The target was a STAS domain-containing protein from Gallaecimonas.

Target sequence: MSLDIRWQSPELQLAGTLDRNTVPGLWQRRASFVGLKTLAVNGLDKVDTAGLAVLLDLCERYPEVRVTGASERLKKLAELGDLEDILPIEHS

Starting binder, a nanobody numbered sequentially along its chain: QVQLQESGGGLVQAGDSLRLSCAASGRTSDIEAMGWFRQAPGKEREFVAGIWLFFDKTHYADFVKGRFTISRDNVKNTVYLQMNSLKPEDTAVYYCAADTELRDTLAESYFDYWGQGTQVTVSS

Predicted starting complex, target first:
């Protein structure tokens, strides 16, 4: 299980697994995405609560960000946790 | 590496209350959701109530109609089912179950860890 992080300003692309085992690598870089506007998550296969927490931290840190490519599962998790106001998922 | 032990079952009269407990041990930090299921004689096991621990969000089967409440004690790694206004049709073996993956539903097939069950018998 692995997480691929691709920063091509102003877009951050995440692919693979975002969970308690892979979050530390992204967490360590969380302040490095100056100018982040698009958090592309269409490549994420798995997200646990640690993964969700780091996504929320990025959205708080970069208030202009929109989350793109969210799976139906991720959208339902956000709704379940009442996170729609703090996880700005772009709807298609 | 998650173990679940139910307790609190017994024989009660219709209209009585009963509180079930489920103690979790082992790798309890891996648990994302816990639920209560029941199986009456000759019937399939059915969902009763569940809780997503991180969200502190609960869900109940329609037949509960406010009679049962799921709650938890994070210090003791214990989940409870308070059952009020019990009816003879609530007679069943009640199972505690745990899901170690974060999911958007509480489907029985998602729960990999199960207790042995505790019998609840409600006489008329």

Every structure and binding effect described here was predicted by computation rather than measured.

## Step 1: D112N

The binder was changed by D112N, at a CDR3 aspartate that had no lasting contact with the target. Essentially no effect on binding was predicted. Asn112 made no lasting contact either, which probably explains why the charge mattered so little. The starting design was kept.

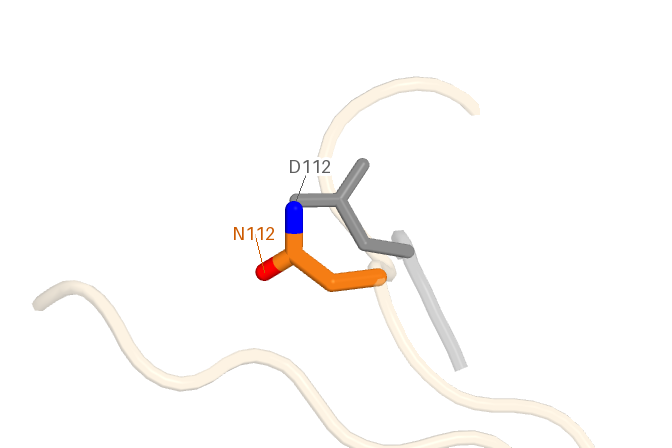
D112N, with the old side chain gray and the new one orange; target residues, blue in close-ups, are too distant to appear here. The close-ups each come from a single predicted structure, whose polar contacts are dashed; the discussion ignores those that don't recur across predictions.

## Step 2: L102Y

In CDR3, Leu102 lay against target Asp48, Thr49 and Leu77, and its backbone hydrogen-bonded to target Arg73. Introducing L102Y sharply lowered the predicted affinity. The variant could not be placed reliably on the target, perhaps because a rigid phenol ring was too bulky for the leucine's site.

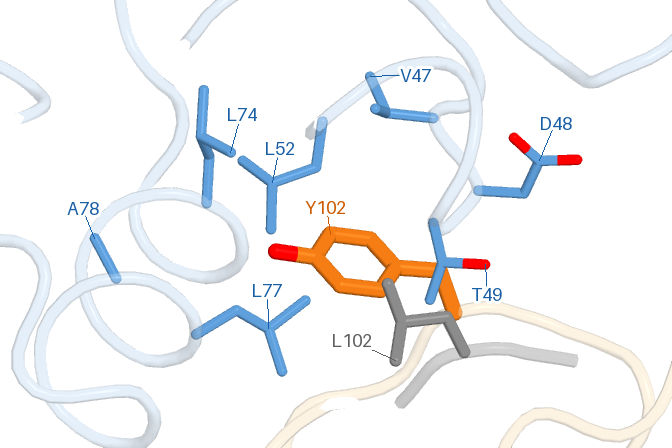
L102Y among target residues including Asp48, Thr49, Leu52 and Leu77.

## Step 3: W52Y

The substitution W52Y replaced a CDR2 tryptophan that rested on target Leu80. It was predicted to impair binding. No dependable bound arrangement emerged, but the smaller tyrosine ring may have covered that leucine less well than the broad indole.

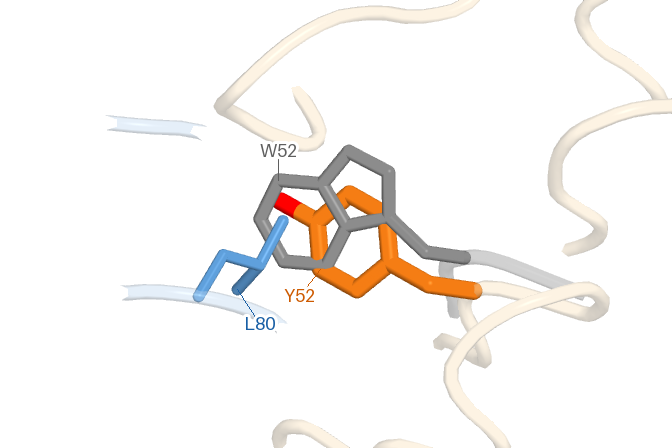
W52Y beside target Leu80.

## Step 4: D104I

Asp104 in CDR3 sat against target Lys76 and Leu77. Modeling suggested that, upon D104I, the binder gained affinity. Ile104 touched the same helical residues, and binder Phe55 now also reached target Leu77. A nonpolar side chain probably suited the leucine and the hydrocarbon stem of the lysine better than a carboxylate, which is costly to shield from water. This variant became the best design so far.

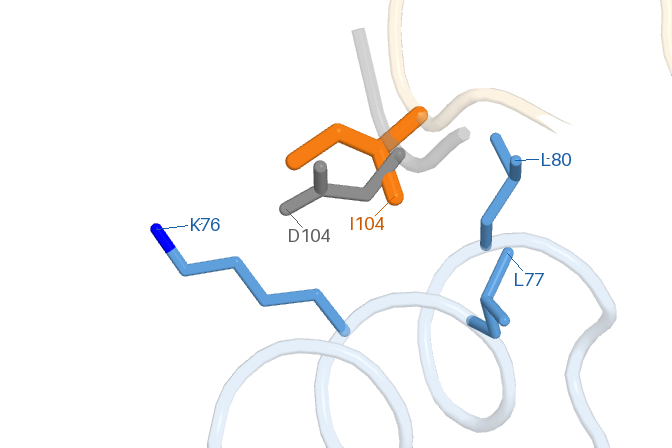
D104I with target Lys76, Leu77 and Leu80.

## Step 5: F55I and L102G

Phe55 in CDR2 contacted target Leu52, Leu77, Leu80 and Gly81, while binder Leu102 still met target Asp48, Thr49, Arg73 and Leu77. Upon F55I and L102G, the complex was predicted to form far less readily than with the best design so far. Its geometry was uncertain. Both substitutions removed nonpolar surface, and glycine may also have loosened CDR3, but their effects could not be separated.

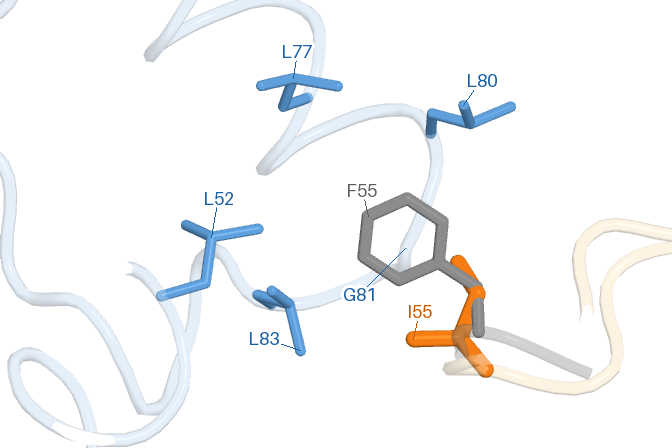
F55I, overlaid on the earlier design's pose, with target Leu52, Leu77, Leu80 and Gly81.

## Step 6: F55N and L102F

The binder was changed by F55N, at the ring touching the target's leucine patch, and by L102F, at the leucine beside target Thr49 and Leu77. A large predicted impairment followed, with no well-defined complex. A polar amide among leucines, an oversized ring at binder position 102, or both could have been responsible.

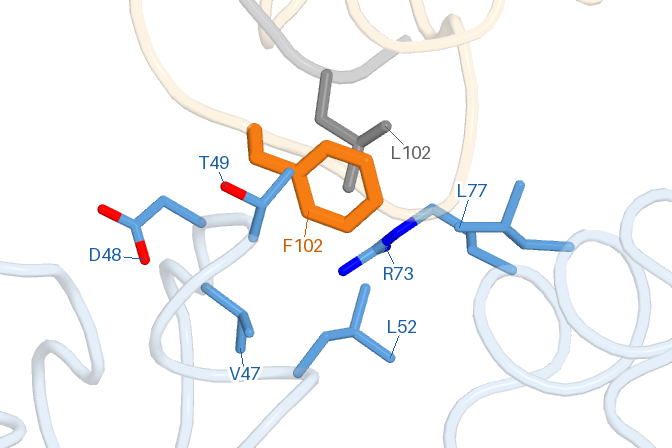
L102F near target Asp48, Thr49, Arg73 and Leu77.

## Step 7: L102M

The substitution L102M put an unbranched side chain where leucine had touched target Asp48, Thr49 and Leu77. Introducing it greatly lowered the computed affinity. Met102 kept its contacts with target Thr49 and Leu77 and its backbone hydrogen bond to Arg73, but lost Asp48. Since methionine is also nonpolar and similar in size, the site seemed to favor leucine's particular branched shape.

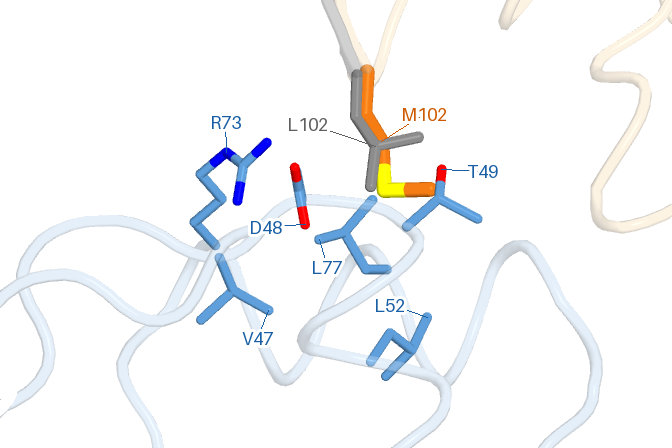
L102M with target Asp48, Thr49, Arg73 and Leu77.

## Step 8: F55I and K57F

Within CDR2, Phe55 covered the target's leucine patch and Lys57 formed a salt bridge with target Asp82. Together, F55I and K57F were predicted to impair binding severely. The model settled on no clear placement. Isoleucine lacks a flat aromatic face and phenylalanine cannot form a salt bridge, so either change may have contributed.

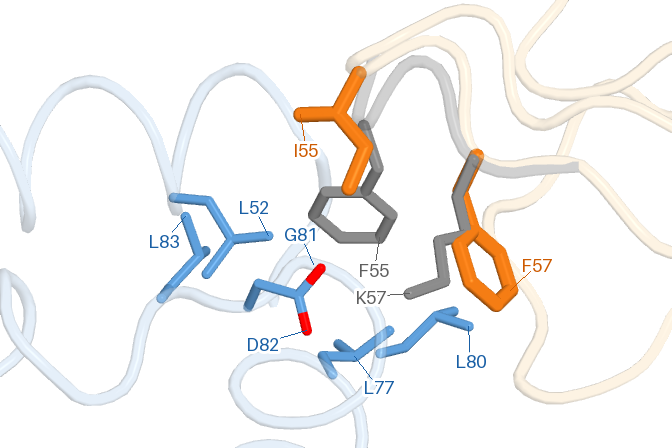
F55I and K57F, overlaid on the earlier pose, with target Leu52, Leu80, Gly81 and Asp82.

## Step 9: F55Y

The substitution F55Y added a hydroxyl to the ring that touched target Leu52, Leu77, Leu80 and Gly81. Modeling suggested that the binder lost much of its affinity. The new contacts could not be established. One plausible reading was that this snug, nonpolar site offered the hydroxyl neither room nor a suitable hydrogen-bond partner.

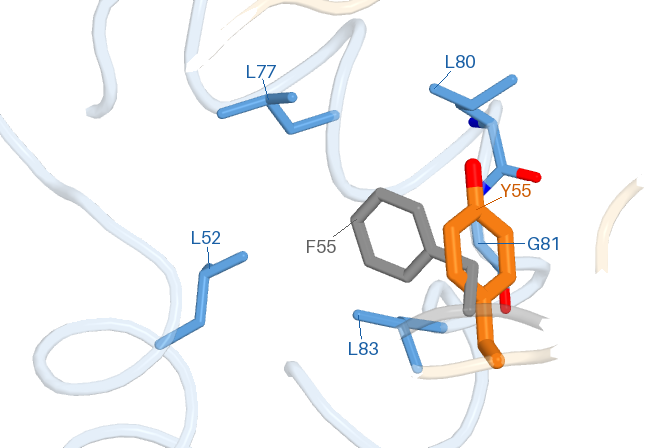
F55Y, superimposed on the earlier pose, among target Leu52, Leu77, Leu80 and Gly81.

## Step 10: L102E

Binder Leu102 bridged the target's loop residue Asp48 and its helical Thr49 and Leu77. Upon L102E, the complex was expected to form much less readily. No trustworthy structure resulted, but glutamate would probably have brought a negative charge onto a largely nonpolar surface, close to the like charge of target Asp48.

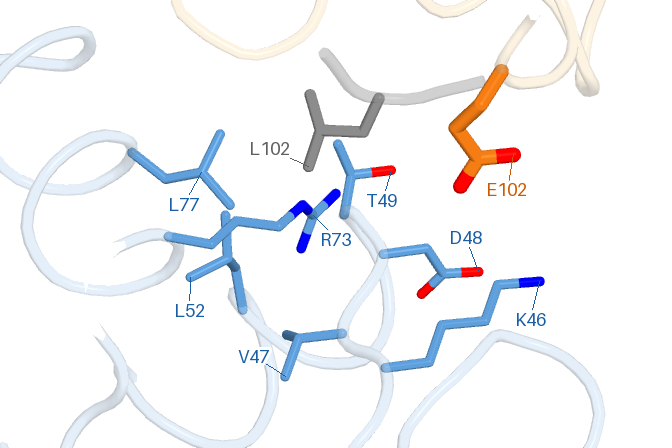
L102E, overlaid on the earlier pose, near target Asp48, Thr49, Arg73 and Leu77.

## Step 11: F54L

The binder was changed by F54L, at a CDR2 phenylalanine lying against target Thr49 and Leu52. What followed was a steep fall in predicted binding, and the bound position became uncertain. Leucine kept the nonpolar character but probably lacked the reach and flat surface needed to cover this part of the helix.

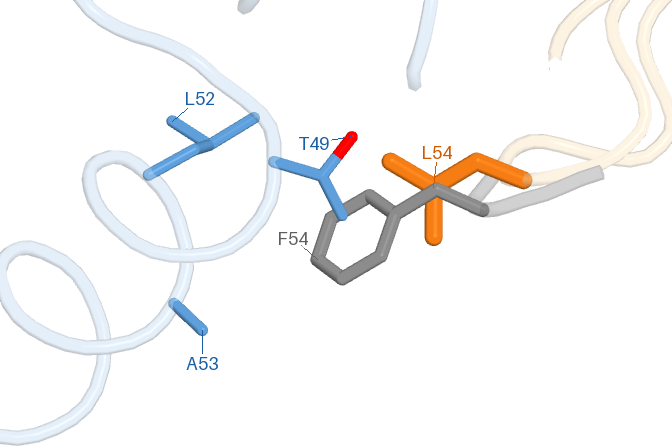
F54L beside target Thr49, Leu52 and Ala53.

## Step 12: E32H and F54Y

Glu32 in CDR1 hydrogen-bonded to target Thr49, and binder Phe54 touched target Thr49 and Leu52. Introducing E32H and F54Y strongly lowered the predicted affinity and left no reliable view of the interface. Histidine may have disrupted the hydrogen bond, or the tyrosine hydroxyl may have faced nonpolar surroundings; neither substitution was tried alone.

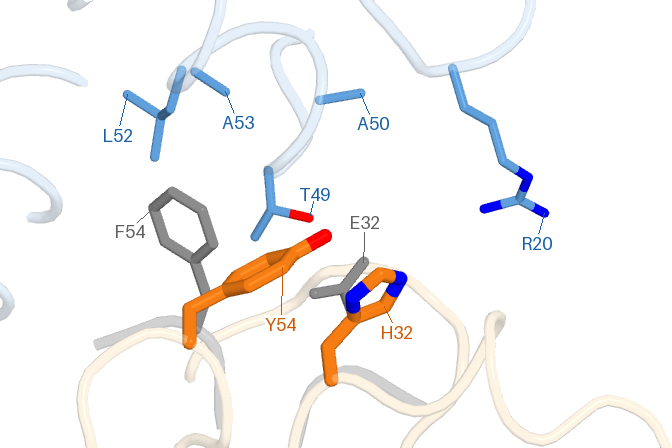
E32H and F54Y, placed on the earlier pose, with target Arg20, Thr49, Leu52 and Ala53.

## Step 13: F55T and I104F

Binder Phe55 occupied the target's leucine patch, and binder Ile104 leaned on target Lys76 and Leu77. The pair F55T and I104F was predicted to weaken binding greatly, and no convincing complex was found. Losing the ring at position 55 was a plausible cause, although the effect of the added bulk at 104 remained unknown.

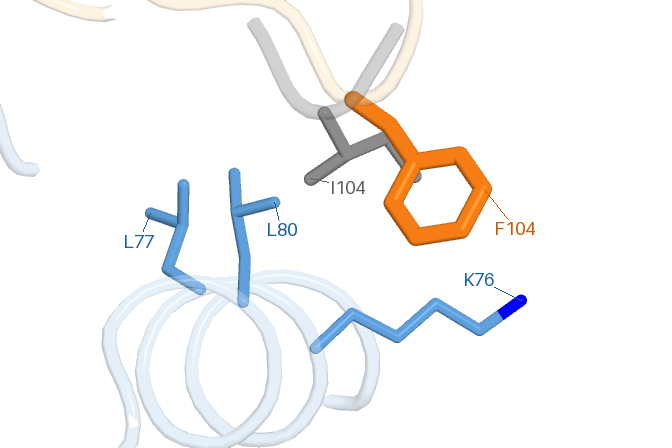
I104F, overlaid on the earlier pose, with target Lys76, Leu77 and Leu80.

## Step 14: F54W

Binder Phe54 reached target Thr49 and Leu52. Modeling suggested that, upon F54W, the binder gained affinity. Trp54 kept both contacts and extended along the target helix to Ala53 and Leu56. The larger indole probably buried more nonpolar surface, which neither the smaller leucine nor tyrosine's added hydroxyl would have supplied. F54W joined D104I in the best design so far.

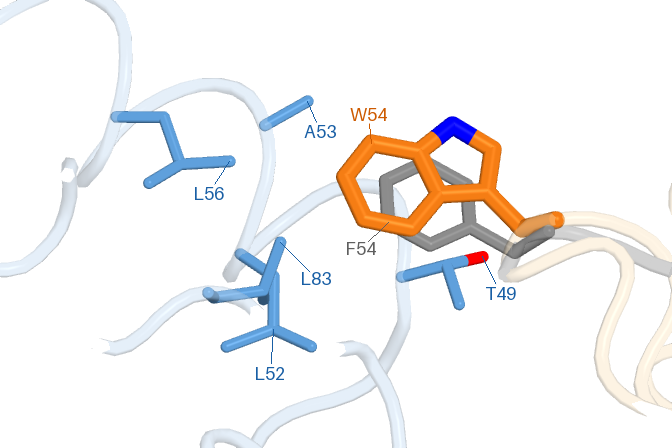
F54W with target Thr49, Leu52, Ala53 and Leu56.

## Step 15: K57A

Binder Lys57 was paired with Asp82 in a target loop. Upon K57A, the modeled complex formed far less readily, and its arrangement was unresolved. Alanine has neither the length nor the charge to engage the aspartate, so this single substitution suggested that the salt bridge was important.

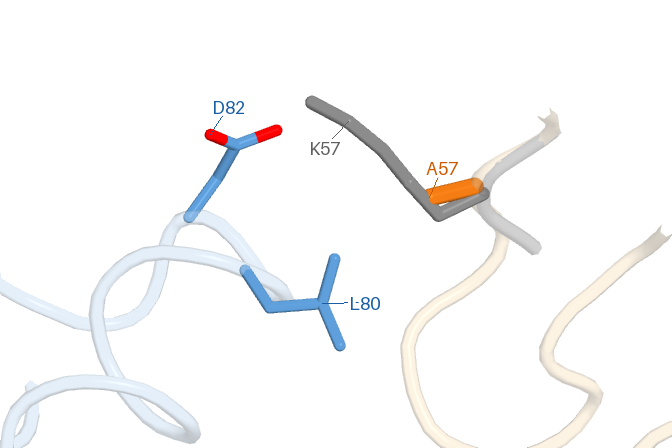
K57A, superimposed on the earlier pose, with target Leu80 and Asp82.

## Step 16: F55R

The binder was changed by F55R, at the ring that now contacted target Leu52, Leu80 and Gly81. Severe impairment was predicted. Arg55 could not be positioned with any certainty. Although target Asp82 lay nearby, burying a charged group among leucines probably cost more than any attraction could repay.

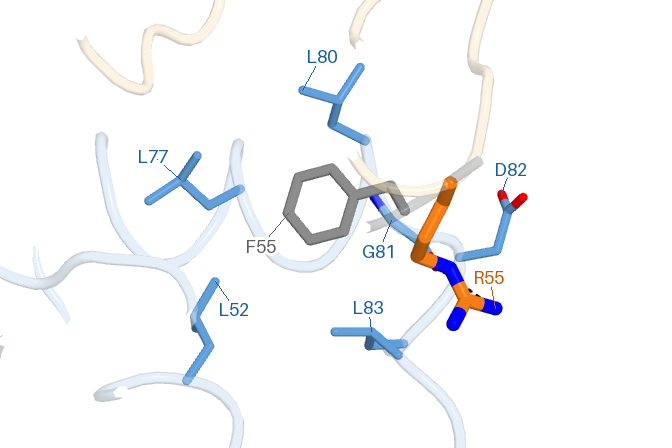
F55R near target Leu52, Leu80, Gly81 and Asp82.

## Step 17: S29G and D30W

In CDR1, Ser29 only grazed target Arg20, while Asp30 formed a salt bridge with that loop residue. Introducing S29G and D30W raised the predicted affinity. Gly29 had no persistent target contact, Trp30 lay against target Arg20, and binder Glu32 gained a hydrogen bond to the backbone of target Thr49.

An indole can interact favorably with arginine's flat, charged group, and glycine may have let the loop adjust, but neither substitution could be credited alone. Both were carried into the best design so far.

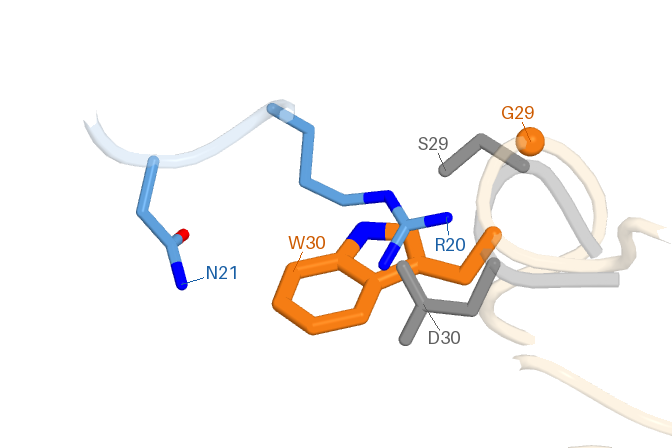
S29G and D30W with target Arg20 and Asn21.

## Step 18: K57S

The substitution K57S put a short polar residue in place of the lysine paired with target Asp82. It was predicted to impair binding heavily. Ser57 hydrogen-bonded to the backbone of target Leu80, and binder Phe55 regained target Leu77. However, the salt bridge disappeared, as did the bond from binder Glu32 to the backbone of target Thr49. As with alanine, losing the charge pair was the likely cause, and the new contacts apparently did not compensate.

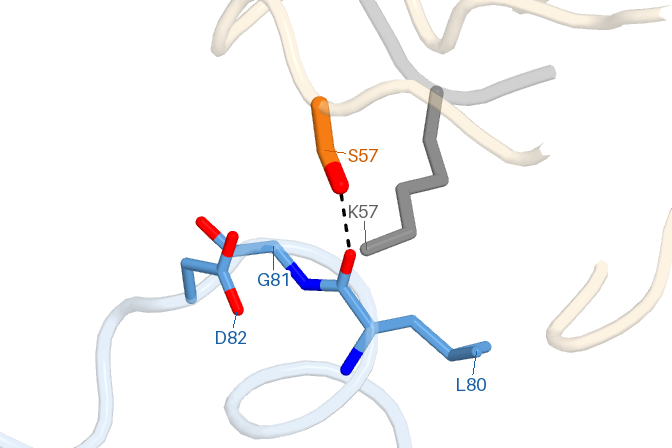
K57S beside target Leu80, Gly81 and Asp82.

## Step 19: F55Y and I104V

Binder Phe55 touched target Leu52, Leu80 and Gly81, and binder Ile104 touched target Arg73, Lys76 and Leu77. Modeling suggested that, upon F55Y and I104V, the binder lost a great deal of affinity, with no clear binding geometry. F55Y alone had been very damaging in step 9 and could have accounted for this, leaving the effect of the shorter valine undetermined.

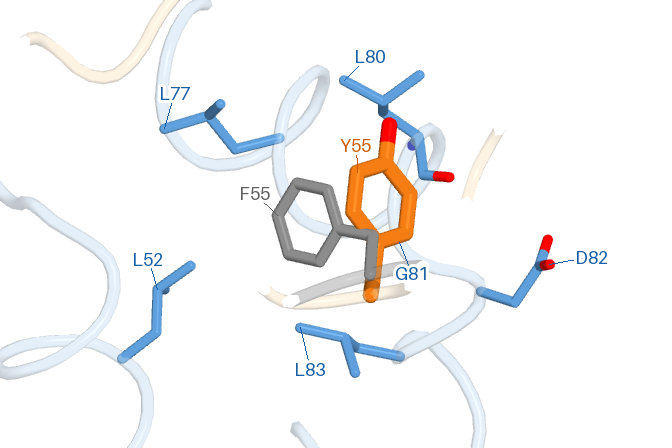
F55Y, overlaid on the earlier pose, with target Leu52, Leu77, Leu80 and Gly81.

## The final design and the target's preferences

The best design overall came from step 17 and carried S29G, D30W, F54W and D104I. Its predicted binding was far better than that of the starting design, and its interface was modeled with confidence.

Final sequence: QVQLQESGGGLVQAGDSLRLSCAASGRTGWIEAMGWFRQAPGKEREFVAGIWLWFDKTHYADFVKGRFTISRDNVKNTVYLQMNSLKPEDTAVYYCAADTELRITLAESYFDYWGQGTQVTVSS

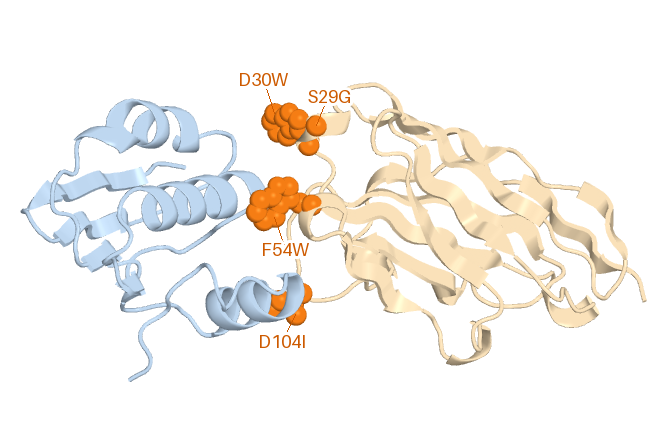
The whole final complex, with the target pale blue, the binder pale orange and side chains that differ from the start as orange spheres.

The predictions favored a closely fitted nonpolar core, built from CDR2 and CDR3, over the target's helices. In CDR2, this meant tryptophan at 52 against target Leu80, tryptophan at 54 along the target helix from Thr49 to Leu56, and phenylalanine at 55 among target Leu52, Leu80 and Gly81. In CDR3, it meant leucine at 102 against target Asp48, Thr49 and Leu77, and isoleucine rather than aspartate at 104 beside target Arg73, Lys76 and Leu77.

Around that core, the predictions favored a long, positive lysine at binder position 57 for target Asp82. They also favored binder Gly29 and Trp30 as a pair, with the indole on target Arg20. Binder Glu32 supplied polar bonds to target Arg20 and Thr49, though its own contribution was never isolated.

The changes to avoid, by these predictions, were smaller side chains at binder positions 52 and 54, polar or charged groups at 55, removal of the charge at 57, and a ring, a charge or even methionine at 102. At the core positions, shape appeared to matter as well as nonpolar character.